# Antibody Fv variants against a DUF2442 domain-containing protein

Target, a DUF2442 domain-containing protein from Bacteroidota: MSTLDKTSDNKIINKRSKDPFDRLIFEKGLRATEIMVNKKLRTMVVLLNNGIVIKVPIDLYNGLKNATQEQLNKWELISGGVGIHWKSLNEDLSLKGLIKESVMASALNRLEGKTKGELSIF

Starting Fv, numbered sequentially along each chain: VH: EVQLVESGGGLVQPGGSLRLSCAASGFTVLIDFIHWVRQAPGKGLEWVARINLEFIWRRYADSVKGRFTISADTSKNTAYLQMNSLRAEDTAVYYCSRTELWDNKGLDVWGQGTLVTVSS VL: DIQMTQSPSSLSASVGDRVTITCRASQDIFYMLAWYQQKPGKAPKLLIYSASSLQSGVPSRFSGSRSGTDFTLTISSLQPEDFATYYCQQVVFIPFTFGQGTKVEIK

Predicted complex (target, then binder):
């Protein structure tokens, strides 16, 4: 996901149900607090305010994968950590999207036998 | 068994430099966070710096930014704190400590500390 | 910076007493607070992490709790070896600030 996309997860099965990640972020206050992007390792590490660590490949994000290390270092948090913005790149990422992508990447690696089944956001 | 051992403390004049070492065993300094925490005589604890070597991810307290540099050497499994332009208020026992990157229990391993005295 | 306000600064208690130390964070830190014990001349030792989780090897008389930004360390029955200074620390936002400490004296 190369942008902060609020519409991709607006499908609600019933009127009272909300996306659980929206509840974690907007009701329970889950936030990103610190980010490190490493071009050589092709990896982004995101720390959350509850101690969770997200580790995702930057190649998942078209706006990030060809950027220089200097461009990647110039990030800022959106709304105290509900998203991340790179002003020098056409890339905004939502915390919700980062969590979902990290879960999908972990699940896919397990299905392909690339990991030993540790539940991991990295 | 996980251990950290500091060394390199001593007496130094204001404006001087000193390098502290933090030798780790039972875990690798590459993967986790290594911190430096200091305690002035009779005072409380003050966080100073943190490194994760794998990502070259360094952070500093404002009081030491520009003067102190945290680093690590995986071949020696050792972290370092280079302290330059030392001031009297840098006088403290310096501890190194560890936080697991993937399991943040705070500072779960501590060394014994090394005393730095900055005095004329 | 997040201020961690600890109270009391010191206390005296008898062996067997219940002791309560409080720590207030100036901003929301979720449950990411640690408690440390430091005896004179020694390094700090982690007691409680994530507000209420007991570190391995720490006696069960130590416990921690959270109500919003207020955190409490409780020693249910004070022992002679619990004479020490106790620190809280928030472990979320740089700088990772500590409370000013609480000295517990056994009488």
């Amino acid at each position: 996901m190369s942008t902060l996309d609020k519409t991709s997860d607006n499908k609600i099965i019933n009127k009272r149900s909300k996306d659980p990640f929206d509840r974690l972020i907007f009701e329970k206050g889950l936030r990103a607090t610190e980010i490190m992007v490493n071009k050589k390792l092709r990896t982004m590490v995101v720390l959350l305010n509850n101690g969770i660590v997200i580790k995702v490949p930057i190649d998942l994000y078209n706006g990030l994968k060809n950027a220089t290390q200097e461009q990647l270092n110039k990030w800022e948090l959106i709304s105290g950590g509900v998203g991340i913005h790179w002003k020098s790149l056409n890339e905004d990422l939502s915390l919700k999207g980062l969590i979902k992508e990290s879960v999908m990447a972990s699940a896919l690696n397990r299905l392909e036998g690339k990991t030993k089944g540790e539940l991991s956001i990295f | 068994e996980v251990q950290l051992v500091e060394s390199g403390g001593g007496l130094v004049q204001p404006g001087g430099s000193l390098r502290l070492s933090c030798a780790a065993s039972g875990f690798t300094v590459l993967i986790d966070f290594i911190h430096w925490v200091r305690q002035a005589p009779g005072k409380g604890l003050e966080w100073v710096a943190r490194i994760n070597l794998e990502f070259i991810w360094r952070r500093y307290a404002d009081s030491v930014k520009g003067r102190f540099t945290i680093s690590a050497d995986t071949s020696k499994n050792t972290a370092y704190l280079q302290m330059n332009s030392l001031r009297a208020e840098d006088t403290a026992v310096y501890y190194c400590s560890r936080t697991e990157l993937w399991d943040n229990k705070g500072l779960d391993v501590w060394g014994q500390g090394t005393l730095v005295t900055v005095s004329s | 910076d997040i201020q961690m306000t600890q109270s009391p600064s010191s206390l005296s208690a008898s062996v067997g007493d219940r002791v309560t130390i409080t720590c207030r964070a100036s901003q929301d830190i979720f449950y990411m607070l640690a408690w440390y014990q430091q005896k004179p001349g020694k390094a700090p030792k982690l007691l409680i992490y994530s507000a209420s989780s007991l570190q391995s090897g720490v006696p069960s008389r130590f416990s921690g709790s959270r109500s919003g930004t207020d955190f409490t360390l409780t020693i249910s029955s004070l022992q002679p070896e619990d004479f020490a200074t106790y620190y809280c620390q928030q472990v979320v936002f740089i700088p990772f600030t500590f409370g000013q400490g609480t000295k517990v004296e056994i009488k």

All structures and binding effects are computed estimates that await experimental confirmation.

## The heavy loops and the target's strands

The first variant carries heavy Phe55Ala, heavy Arg59Phe and light Phe30Tyr. It is predicted to bind far more weakly than the running best, here the starting design. In CDR-H2, Phe55 packs against target Leu41 and Val45, and Arg59 forms a salt bridge with target Glu34; light Phe30 meets target Asn50. The variant has no reliable pose, but lost bulk and charge are plausible causes.

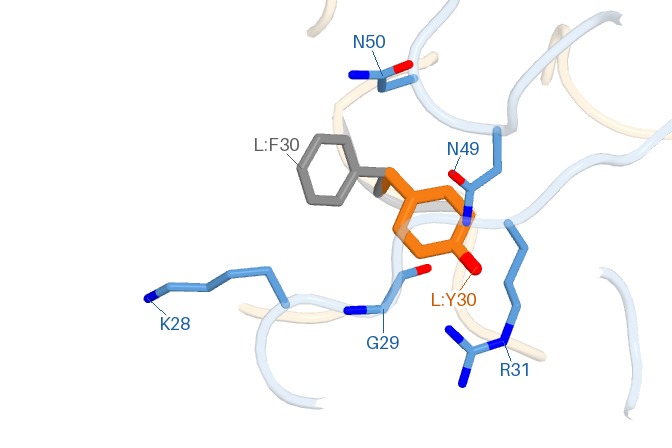
Light Phe30Tyr overlaid on the earlier pose near target Lys28, Asn49 and Asn50, with the old side chain gray, the new one orange and target residues blue. Dashes in these pictures mark polar contacts in a single prediction; only those that persist from model to model count as bonds in the text.

Incorporating heavy Ile56Val, heavy Leu101Pro and light Phe93Val is expected to reduce affinity sharply. Ile56 only grazes target Met36, while Leu101 (CDR-H3) rests on target Val53 and Phe93 (CDR-L3) on target Thr33. The new contacts are uncertain, though proline may distort its loop.

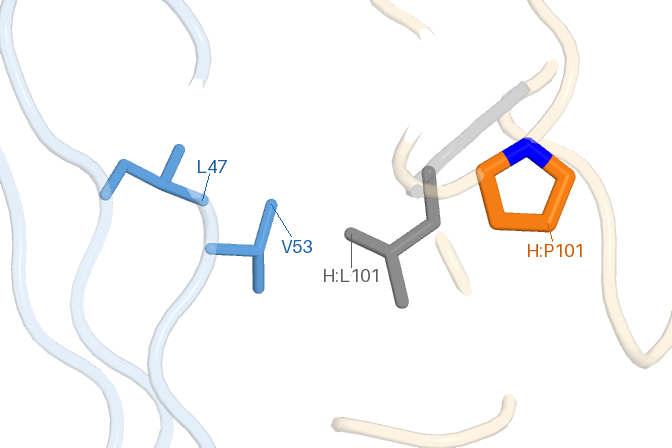
Heavy Leu101Pro overlaid on the earlier pose, with target Leu47 and Val53.

Heavy Arg50Gln, Ile56Val and Arg59Gln together are a large predicted loss for binding. Both arginines pair with target Glu34, and neutral glutamine cannot form a salt bridge. This may explain why no dependable pose emerges.

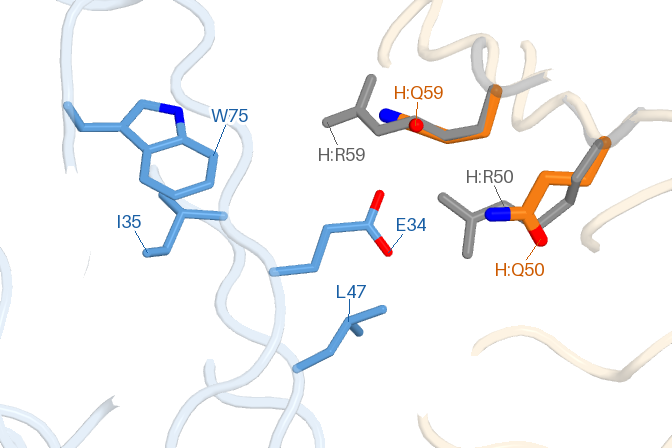
Heavy Arg59Gln and Arg50Gln overlaid on the earlier pose, with target Glu34 and Leu47.

Relative to the running best, heavy Phe33Tyr, heavy Leu101Ile and light Ile29Val make the modelled interaction much weaker. Besides Leu101's packing, they affect only marginal contacts: Phe33 (CDR-H1) with target Leu47, and Ile29 (CDR-L1) with target Asn49. The pose is unresolved, and these contacts do not explain so large a drop.

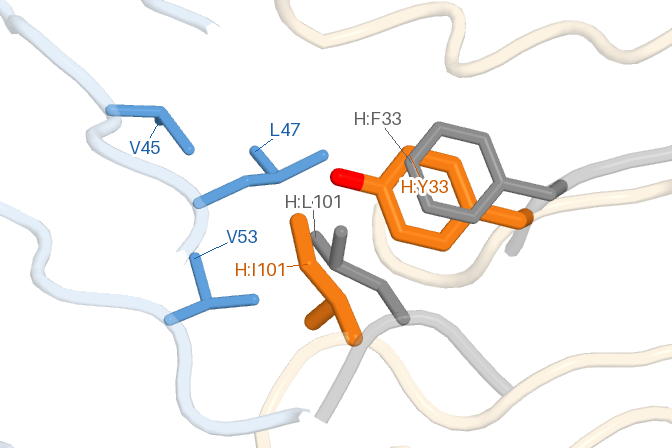
Heavy Leu101Ile and Phe33Tyr, with target Val45, Leu47 and Val53.

Heavy Phe33Ser, heavy Arg50Gly and light Ile94Val, compared with the running best, produce looser predicted binding. They remove the ring near target Leu47 and Arg50's salt bridge, and shorten a CDR-L3 residue that brushes target Glu34. Smaller side chains may leave gaps, although the pose is too uncertain to tell.

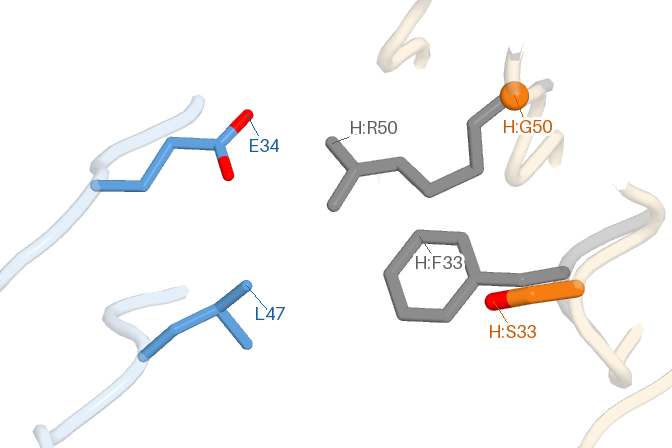
Heavy Arg50Gly and Phe33Ser overlaid on the earlier pose, with target Glu34 and Leu47.

## CDR-H2 and the light-chain contacts

With heavy Glu54Leu, heavy Trp57Tyr and light Phe30Trp, predicted binding goes up greatly, and this variant becomes the running best. Glu54 hardly reaches target Leu41, whereas Leu54 packs against it, a better nonpolar match, and hydrogen-bonds through its backbone to target Asn38. Tyr57 retains the hydrogen bond to target Glu34 and packing on Glu34 and Met36, but gives up Val45 and Leu47. The larger Trp30 extends from target Asn50 across Lys28, Gly29 and Leu30, hydrogen-bonding to the Lys28 backbone.

Heavy Phe33, Asn52 and Phe55 also gain packing on target Met36, while heavy Arg50 loses its salt bridge. Broader packing probably outweighs that loss, but no single edit can be credited.

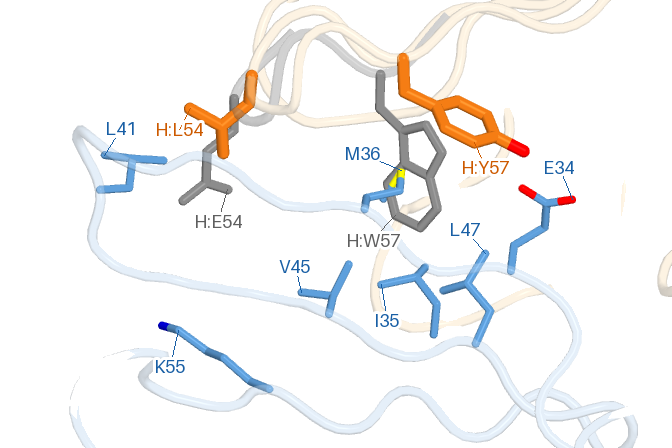
Heavy Trp57Tyr and Glu54Leu, with target Glu34, Met36, Leu41, Val45 and Leu47.

The next variant carries heavy Arg50Leu, heavy Phe55Met and light Ile94Lys. It is predicted to bind more weakly than the running best. Leu50 loses arginine's faint target contacts. Met55 keeps target Met36, Val37, Asn38 and Val45 but misses Thr43, and heavy Asn52 leaves Met36. Lys94 trades packing on target Glu34 for a salt bridge, and heavy Ile56 gains target Asn38, yet these apparently fail to compensate.

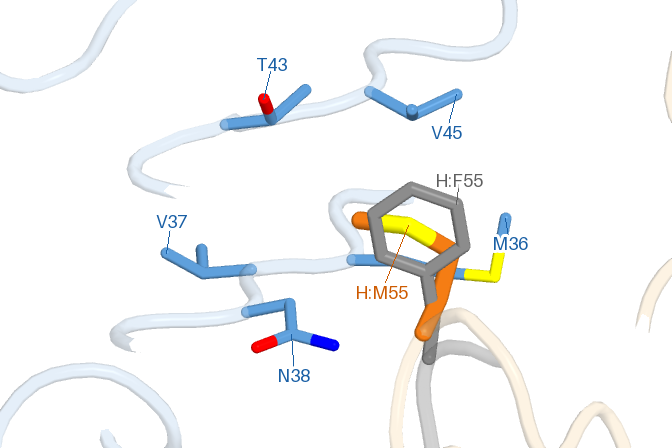
Heavy Phe55Met, with target Met36, Val37, Asn38, Thr43 and Val45.

Incorporating heavy Leu54Tyr, heavy Leu101Ile and light Tyr31Leu is expected to reduce affinity greatly. Leu101 now only skims target Met36 and Val53, and Tyr31 hydrogen-bonds to the backbone of target Asn50. Tyrosine may fit poorly where Leu54 meets target Leu41, but without a trustworthy pose the cause remains open.

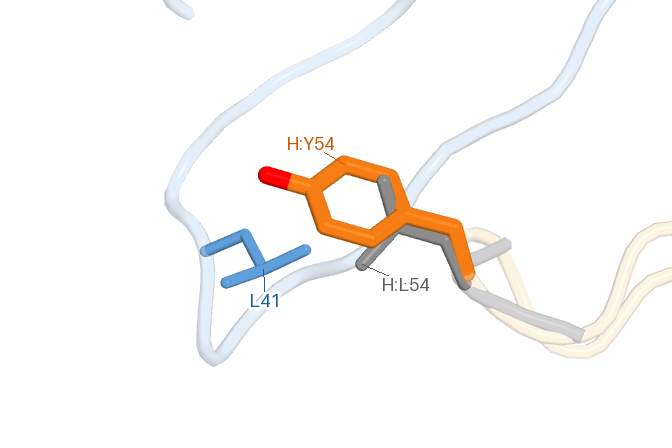
Heavy Leu54Tyr, with target Leu41.

Heavy Phe55Leu, heavy Tyr57Asp and light Tyr31Gln are a large predicted loss for binding. They remove the rings that cover target Met36 and alter the partner of target Asn50. No pose is well defined, though Asp57 could repel target Glu34, to which tyrosine hydrogen-bonds.

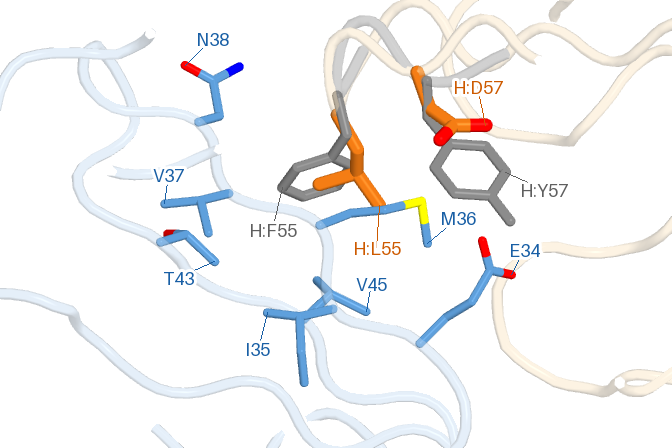
Heavy Phe55Leu and Tyr57Asp, with target Glu34, Met36, Asn38 and Val45.

Relative to the running best, heavy Arg50Gln, Asn52Met and Tyr57Lys make the modelled interaction far weaker. Arg50 has little contact to lose, but Asn52 and Tyr57 both pack on target Met36. The new arrangement is uncertain. Lysine could attract target Glu34, so the result suggests that position 57 needs a ring more than a charge.

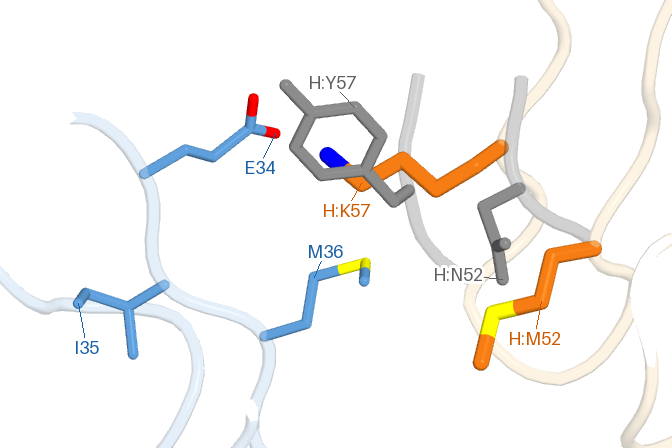
Heavy Tyr57Lys and Asn52Met, with target Glu34, Ile35 and Met36.

Heavy Phe55Ile, heavy Arg59Ser and light Ile94Asp, compared with the running best, produce much looser predicted binding. Isoleucine lacks Phe55's broad face for the target's strands. Ser59 cannot maintain the salt bridge to target Glu34, and Asp94 would put a like charge where isoleucine packs against it. Any of these may contribute, and no clear pose results.

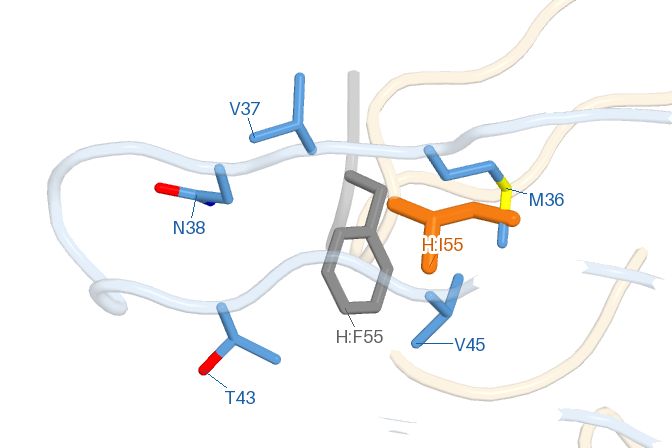
Heavy Phe55Ile overlaid on the earlier pose, with target Met36, Val37, Asn38, Thr43 and Val45.

## CDR-L1 and the surroundings of target Met36

With heavy Phe33Leu, heavy Leu101Ile and light Tyr31Trp, predicted binding goes down steeply. Phe33 packs on target Met36, Leu101 lies nearby, and Tyr31 bonds to target Asn50. The new contacts cannot be placed, but losing the Phe33 ring or adding bulk at light 31 may disturb the fit.

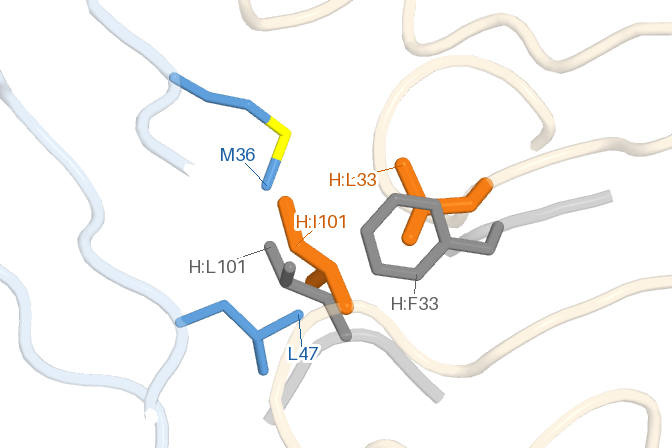
Heavy Leu101Ile and Phe33Leu, with target Met36 and Leu47.

Another variant carries heavy Arg59His, light Trp30His and light Met32Thr. It is predicted to bind far more weakly than the running best. Mostly neutral histidine is a poor substitute in the salt bridge to target Glu34. His30 and Thr32 offer less surface to the target loops, where Trp30 spans Lys28 to Leu30 and Met32 meets Asn50 and Gly51. The pose is unreliable, so these explanations are tentative.

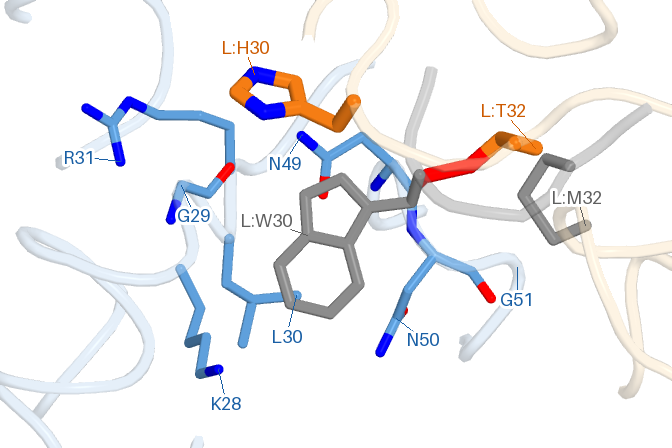
Light Trp30His and Met32Thr, with target Lys28, Gly29, Leu30, Asn50 and Gly51.

Incorporating heavy Ile56Tyr, heavy Leu101Ile and light Tyr31Asp is expected to boost affinity, and this variant becomes the running best. Ile56 has no stable target contact, whereas the longer Tyr56 reaches target Asn38 and helical Gln69. Ile101 turns a glancing contact with target Met36 into packing. Asp31 loses the hydrogen bond and only brushes target Asn50, so that bond appears dispensable. Leu101Ile also occurs in three much weaker variants, which shows how strongly an outcome can depend on the accompanying edits.

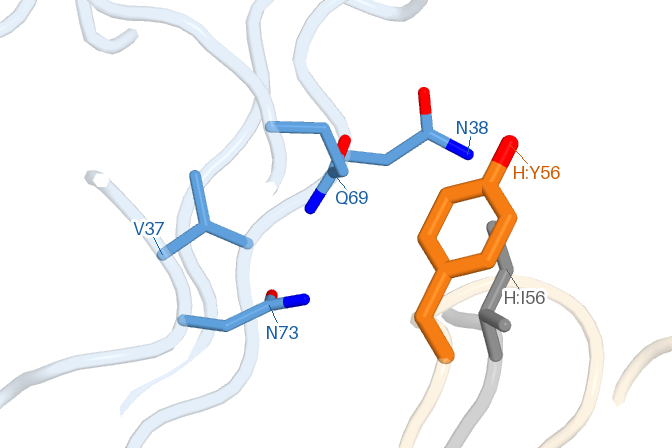
Heavy Ile56Tyr, with target Val37, Asn38, Gln69 and Asn73.

## The complete interface

The best design overall carries heavy Glu54Leu, Ile56Tyr, Trp57Tyr and Leu101Ile with light Phe30Trp and Tyr31Asp. It has a confidently modelled interface and is predicted to bind far more strongly than the start.

Final sequence: VH: EVQLVESGGGLVQPGGSLRLSCAASGFTVLIDFIHWVRQAPGKGLEWVARINLLFYYRRYADSVKGRFTISADTSKNTAYLQMNSLRAEDTAVYYCSRTEIWDNKGLDVWGQGTLVTVSS VL: DIQMTQSPSSLSASVGDRVTITCRASQDIWDMLAWYQQKPGKAPKLLIYSASSLQSGVPSRFSGSRSGTDFTLTISSLQPEDFATYYCQQVVFIPFTFGQGTKVEIK

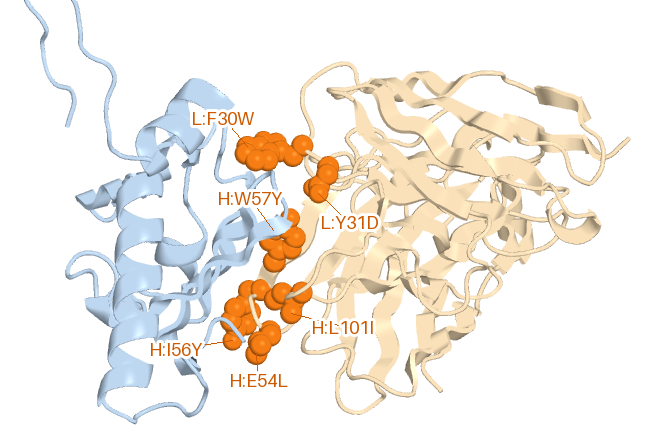
The final complex, with the target pale blue, the binder pale orange and side chains that differ from the start as orange spheres.

The predictions favor close packing around target Met36 by heavy Phe33, Asn52, Phe55, Tyr57 and Ile101. They also favor leucine at heavy 54 for target Leu41, and tyrosine at heavy 56 for target Asn38 and Gln69. Target Glu34 suits arginine at heavy 59, a hydrogen-bonding ring at heavy 57 and isoleucine at light 94. The target's loops suit a large ring at light 30 and methionine at light 32. Heavy Trp102, never edited, covers target Val45, Val53 and Lys55.

Because every edit is tested in combination, the cautions are inferences. The predictions favor keeping heavy Phe33, Arg50, Phe55 and Arg59, since every variant replacing one of them fares worse. They argue against proline at heavy 101, charged side chains at heavy 57, and acidic residues facing target Glu34.